The starting design is a 116-residue nanobody that sits across a strand and its neighbouring helices on D,D-heptose 1,7-bisphosphate phosphatase from Myxococcota. All structures and binding outcomes here are computed predictions, and none comes from an assay.

Target: MTPALFLDRDGTLIVDVGYPRDPALVEPIPGAIAALRELQAAYKLVIISNQSGIGRGLITEAEAQAVHERVVSVFDAAGVTFAGAYYCPHAPDASCRCRKPAPGLLLDAAAALGIDLQRSVMVGDKASDLAAGRAAGCGRVIGFNLDDDGDGSERVGTWSALVRCL

Starting design: QVQLVESGGGLVQPRGSLRLSCAASGFTSNIQHMSWYRQAPGKEREMVSTIVIPTGSTNYSDSVKGRFTISRDNAKNTVYLHMNSLKPEDTAVYYCNAQYLFTSPWGQGTQVTVSS

Computed backbone of the complex, before any changes:
Amino acid sequence: MTPALFLDRDGTLIVDVGYPRDPALVEPIPGAIAALRELQAAYKLVIISNQSGIGRGLITEAEAQAVHERVVSVFDAAGVTFAGAYYCPHAPDASCRCRKPAPGLLLDAAAALGIDLQRSVMVGDKASDLAAGRAAGCGRVIGFNLDDDGDGSERVGTWSALVRCL
Amino acid sequence: QVQLVESGGGLVQPRGSLRLSCAASGFTSNIQHMSWYRQAPGKEREMVSTIVIPTGSTNYSDSVKGRFTISRDNAKNTVYLHMNSLKPEDTAVYYCNAQYLFTSPWGQGTQVTVSS
Repeated sequence: MTPALFLDRDGTLIVDVGYPRDPALVEPIPGAIAALRELQAAYKLVIISNQSGIGRGLITEAEAQAVHERVVSVFDAAGVTFAGAYYCPHAPDASCRCRKPAPGLLLDAAAALGIDLQRSVMVGDKASDLAAGRAAGCGRVIGFNLDDDGDGSERVGTWSALVRCL
Repeated sequence: QVQLVESGGGLVQPRGSLRLSCAASGFTSNIQHMSWYRQAPGKEREMVSTIVIPTGSTNYSDSVKGRFTISRDNAKNTVYLHMNSLKPEDTAVYYCNAQYLFTSPWGQGTQVTVSS
């Protein structure tokens, strides 16, 4: 089994535009590509994202698929390859197992891709990302550009800082 | 969107072999990976093997490594599980699963019974 870098998408990999539906608005966060080119030698890269716009009826699955495909295309053209991507489409009140802070997407990825959760890292810009990583049994959780609420979790403000601490 | 139909289950002797098939029909584009899971009586469903559809990369649970092989036939949209050196503890209902971005549909399952 191998370690993974579980990655929140909006606000971590790409600029957060809210309920994203337009692939033309996909914009990588500065430093993400360079960092992931380096990190993918040691980690399977896995996207873990809540997309409640689908369950709320604000975006279609086809629109969300197109945004995803643009994300993968932009990173792939720059030499970064994701091993998988897992999205929760549910509205916040749907009581599903997959919406972060629930760990369901990370657990599904780990089972399917043979991931060693104890050697894996969850990175995200929201407290719910860190909570999902902890609940899944990730060895580390790292807040990206996320205020410290006194929970003792690691924080970084840039992708270059993230690379240095891994 | 996709319909998954498992077949090939049955009764087999210990150290025997079986080949399971999972035929996918309907909307089959955008599948990230296909997997075999199994559920023995009184136990939770567990991953057996996964094949990543674009690349063909495979992964196996430790309990089946070296005994089972997953493969695919893209022309038929079919994934196979070649099971060798079968043991009584391999007795389970075997399920095919396809992973899309937003959903993860399941087949109906096929029973494998390894007699003692």

Numbering runs sequentially along each chain, without an antibody scheme. In the binder's CDR1, Gln32 hydrogen-bonds to the backbone of target Ala85, and His33 to target Tyr86. Thr50 in CDR2 bonds to the backbone of target Ala112, while framework Met47 rests on target Ala111. In CDR3, Gln99 lies against target Tyr86, and Leu101 and Phe102 cover the surface around target Gln65 and Tyr87. Each new design is made from, and compared with, the best so far, called the template.

## Design 1: positions 59 and 101

Replacing asparagine 59 with arginine and leucine 101 with phenylalanine should make the nanobody bind far less tightly, by prediction. In CDR2, Arg59 leans on target Gly114, which asparagine only grazed. Phe101 reaches target Ala64 but loses leucine's packing on Ala85 and its backbone hydrogen bond with Tyr87. The whole binder shifts, perhaps to accommodate the extra bulk, though neither replacement can be singled out.

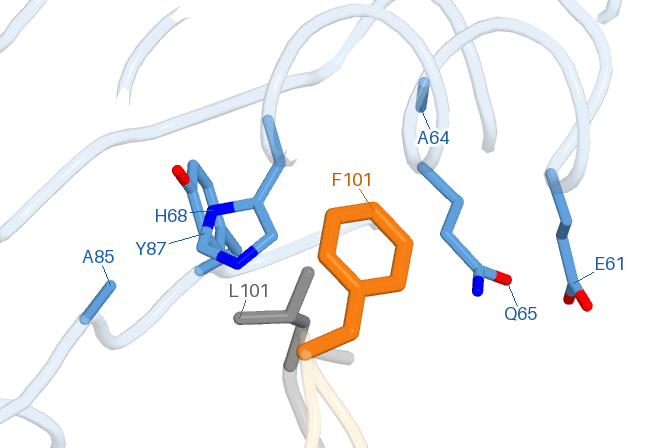
Leucine 101 to phenylalanine near target Gln65, His68, Ala85 and Tyr87, with the old side chain gray, the new one orange and target residues blue. These views use one predicted model apiece and draw its polar contacts as dashes; a bond that most other predictions lack is treated as absent in the text.

## Design 2: position 59

With asparagine 59 to tryptophan alone, predicted binding is severely impaired. The indole settles on target Gly114, while binder Leu101 comes away from target Gln65. This spot at a helix end seems poorly suited to large side chains.

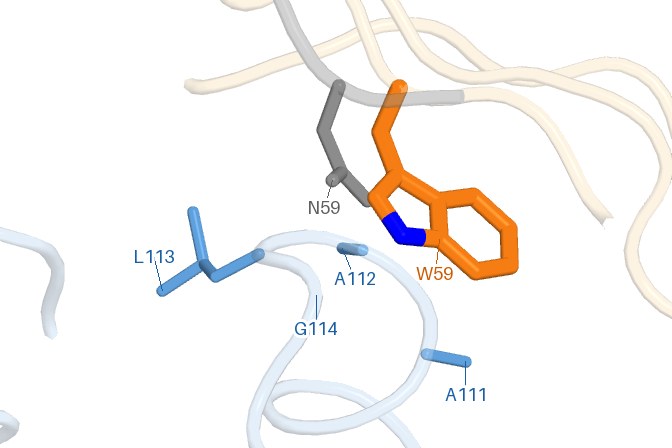
Asparagine 59 to tryptophan beside target Ala111, Ala112, Leu113 and Gly114.

## Design 3: position 102

For phenylalanine 102 to asparagine, the computed verdict is a much poorer binder. The ring lay against target Ile54, Glu61, Ala64, Gln65, Tyr87 and Pro89, a patch the small amide hardly reaches. Binder Gln32 also loses its bond to target Ala85. The likely cost is uncovering a largely nonpolar surface.

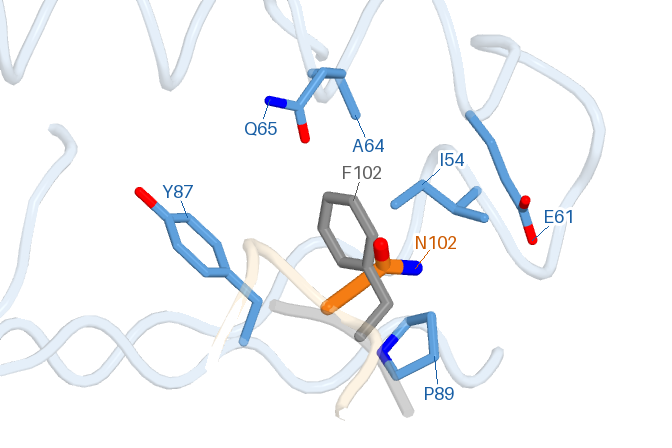
Phenylalanine 102 to asparagine among target Ile54, Glu61, Tyr87 and Pro89.

## Design 4: position 52

Valine 52 to alanine appears detrimental to predicted binding. This CDR2 valine only brushes target Leu113, and alanine only brushes Ala112. The contacts explain little, although a smaller side chain may leave the interface edge less well filled.

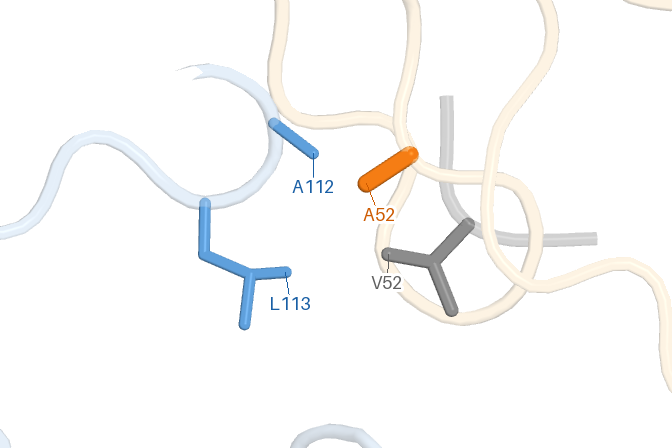
Valine 52 to alanine near target Ala112 and Leu113.

## Design 5: positions 35 and 101

When serine 35 becomes isoleucine and leucine 101 becomes arginine, affinity is expected to fall sharply. In CDR1, Ile35 loses serine's light touch on target Ala112. Arg101 hydrogen-bonds to target Gln65 and His68 but gives up the Ala85 packing and the backbone bond with Tyr87. Partly burying a charge may be costly, but either replacement could be responsible.

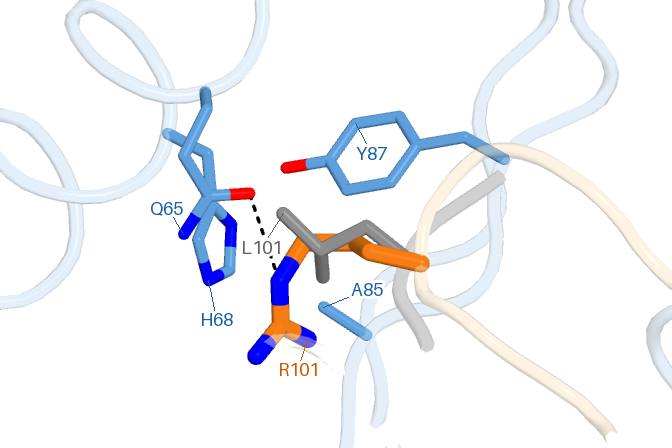
Leucine 101 to arginine among target Gln65, His68, Ala85 and Tyr87.

## Design 6: position 101

Think of leucine 101 to asparagine as a large downgrade in predicted binding. Like arginine, the amide bonds to target Gln65 and His68 while losing Ala85 and the backbone bond with Tyr87. Neighbouring binder Phe102 slips off target Glu61 and Pro89. The new hydrogen bonds probably fail to repay the cost of stripping water from a polar group.

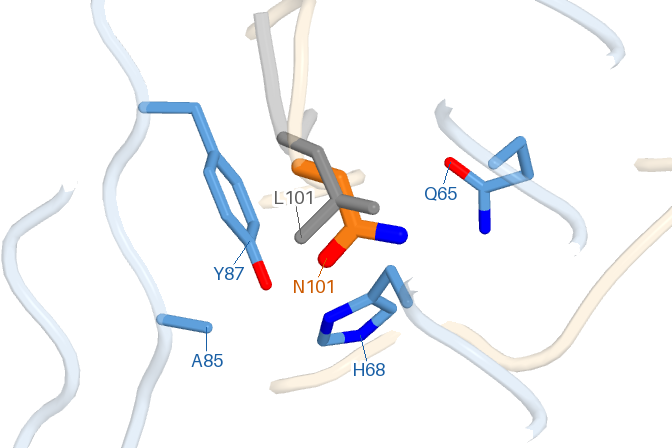
Leucine 101 to asparagine among target Gln65, His68, Ala85 and Tyr87.

## Design 7: position 35

The serine 35 to tyrosine variant should bind far less tightly than the template, according to the model. Serine sits just within reach of target Ala112, whereas tyrosine yields no reliable placement of the binder. The ring is probably too large for the gap.

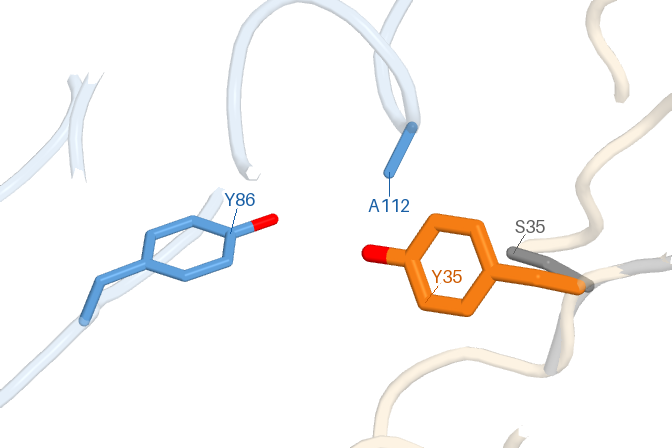
Serine 35 to tyrosine, overlaid on the template's pose, near target Tyr86 and Ala112.

## Design 8: position 30

Under asparagine 30 to isoleucine, predicted binding is roughly preserved. This CDR1 asparagine skims target Gln65 and Glu69, and isoleucine presses on Glu69. Binder Met47 and Leu101 lose their packing on target Ala111 and Ala85 respectively, which may cancel any gain. The template keeps asparagine.

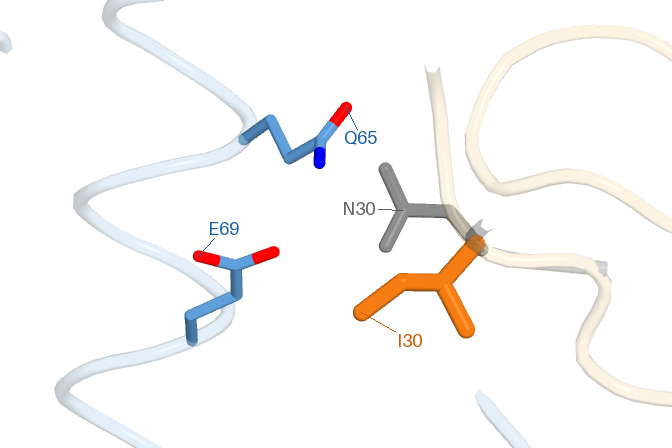
Asparagine 30 to isoleucine beside target Gln65 and Glu69.

## Design 9: position 50

Threonine 50 to lysine gives a much weaker predicted binder. Threonine both packs against target Ala112 and bonds to its backbone; with lysine, the model finds no convincing way to seat the nanobody. A long, charged chain presumably cannot fit so close to the helix.

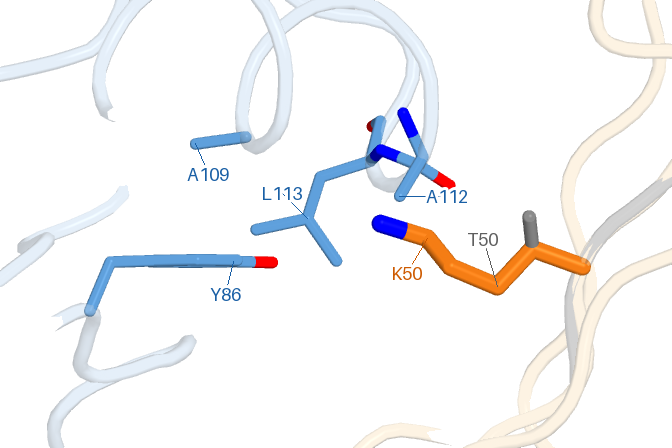
Threonine 50 to lysine, overlaid on the template's pose, near target Tyr86, Ala109, Ala112 and Leu113.

## Design 10: position 35

Serine 35 to valine appears harmful to modelled binding, though less so than tyrosine. Valine packs on target Ala112, which serine only grazed, but binder Leu101 lifts from target Ala85. Even modest added bulk here may prop the surfaces apart.

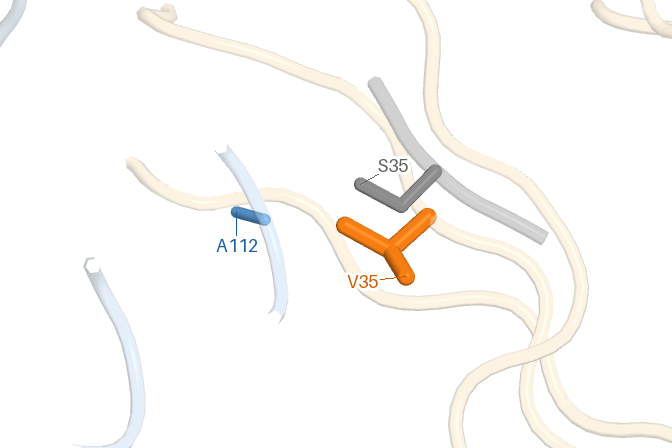
Serine 35 to valine against target Ala112.

## Design 11: position 50

If threonine 50 becomes glycine, predicted affinity will probably decrease. Both the packing and the hydrogen bond to target Ala112 disappear. Binder Asn59 picks up a bond to that residue's backbone, apparently an incomplete substitute for threonine's snug fit.

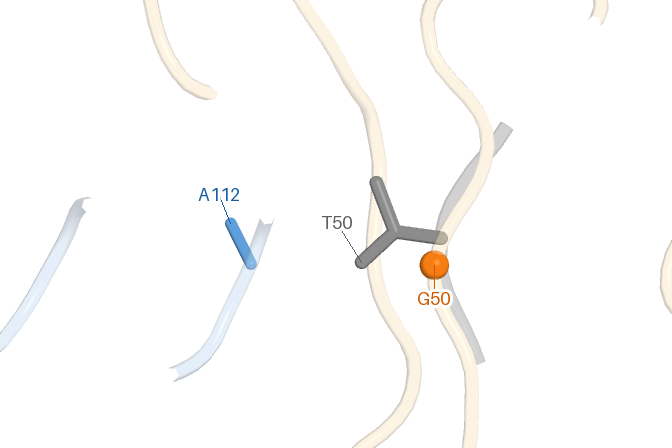
Threonine 50 to glycine beside target Ala112.

## Design 12: position 52

Think of valine 52 to leucine as an upgrade to predicted binding. Leucine, like valine, only brushes target Leu113, so the contacts do not explain the gain. Taken with the alanine result, it suggests that more nonpolar volume suits this edge. Leu52 enters the template.

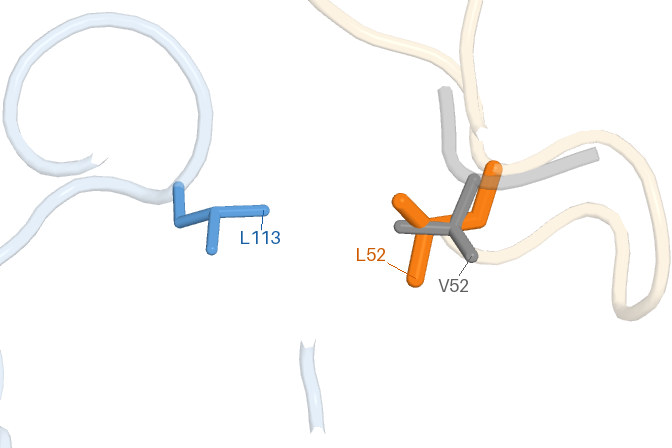
Valine 52 to leucine near target Leu113.

## Design 13: positions 99 and 102

Replacing glutamine 99 with arginine and phenylalanine 102 with leucine is predicted to give tighter binding than the template. Arg99 keeps the packing on target Tyr86 and adds a salt bridge to Asp108. Leu102 covers less than the ring did but, unlike asparagine, still packs on target Ile54, Glu61 and Tyr87. The credit cannot be divided, and both replacements join the template.

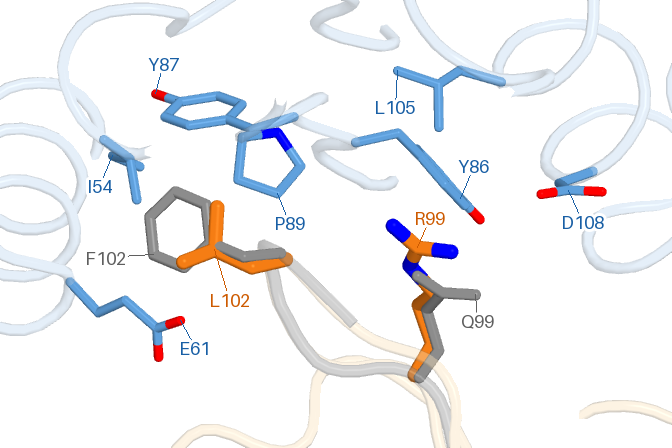
Glutamine 99 to arginine and phenylalanine 102 to leucine, with target Ile54, Glu61, Tyr86, Tyr87 and Asp108.

## Design 14: position 33

With histidine 33 to glutamate, computed binding is badly impaired. Histidine hydrogen-bonds to target Tyr86, while the glutamate design has no dependable pose. A negative charge is probably unwelcome so near target Ala112 and Leu113, which offer it no partner.

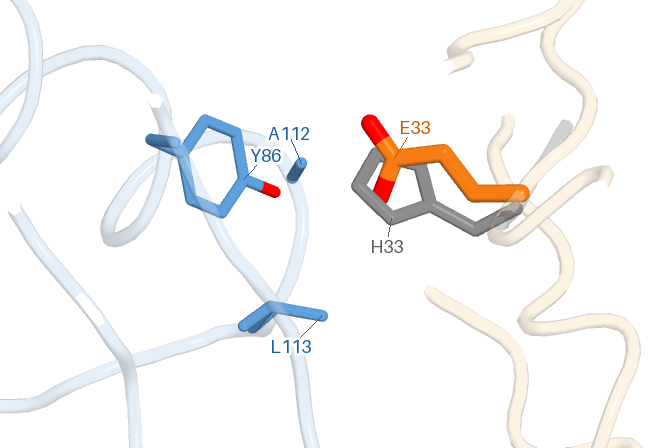
Histidine 33 to glutamate near target Tyr86, Ala112 and Leu113.

## Design 15: position 101

For leucine 101 to glycine, the computed verdict is an improved binder. Glycine only skims target Gln65, His68, Ala85 and Tyr87, and the backbone bond with Tyr87 goes. So do binder Arg99's salt bridge and binder Leu102's packing on target Glu61. In exchange, binder Gln32, His33 and Leu52 settle on target Gly84, Leu113 and Ala83 respectively. Glycine brings neither bulk nor a polar side chain to bury, and may let the other loops sit closer. Gly101 enters the template.

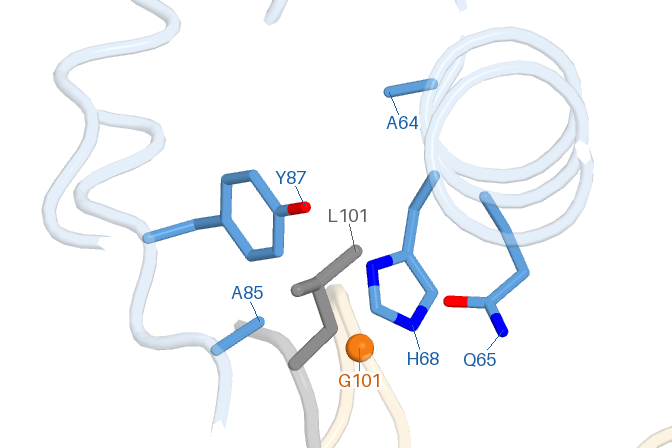
Leucine 101 to glycine among target Ala64, Gln65, His68, Ala85 and Tyr87.

## What the target asks of a binder

Design 15 is the best overall, with a confidently modelled interface and far better predicted binding than the start. It carries Leu52, Arg99, Gly101 and Leu102.

Final design: QVQLVESGGGLVQPRGSLRLSCAASGFTSNIQHMSWYRQAPGKEREMVSTILIPTGSTNYSDSVKGRFTISRDNAKNTVYLHMNSLKPEDTAVYYCNARYGLTSPWGQGTQVTVSS

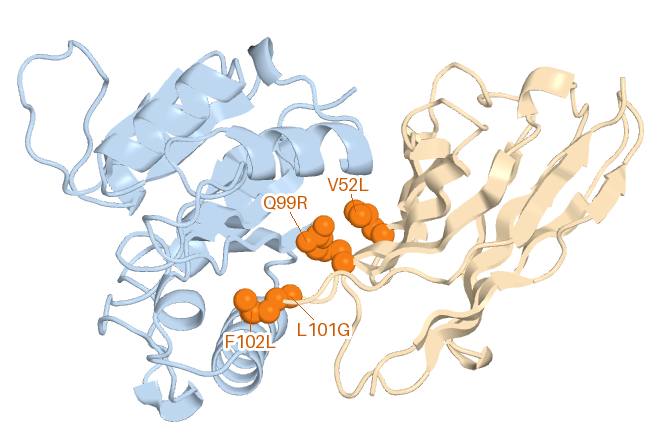
The whole final complex, with the target pale blue, the binder pale orange and the side chains that differ from the start as orange spheres.

The predictions favor a close fit across the target's strand and flanking helices. Binder Gln32 and His33 supply hydrogen bonds to the target's Ala85 backbone and to Tyr86, while binder Thr50 and Asn59 bond to the backbone of target Ala112. Binder Ser29 adds a bond to target Glu69, and the backbones of Tyr100 and Leu102 engage target Gln65.

On the binder, the favored side chains are a small serine at 35, a compact threonine at 50, leucine at 52, and a nonpolar residue at 102 to cover target Ile54 and Tyr87. Arginine at 99 lies on target Tyr86, but it is tested only alongside Leu102, and its salt bridge does not persist. Position 101 does best with no side chain, at least in the final setting.

The predictions argue against bulk at 35 or 59, charge at 33 or 50, shrinking 50 or 52, and polar side chains at 101 or 102. An added contact at one position is no guarantee of a better overall fit.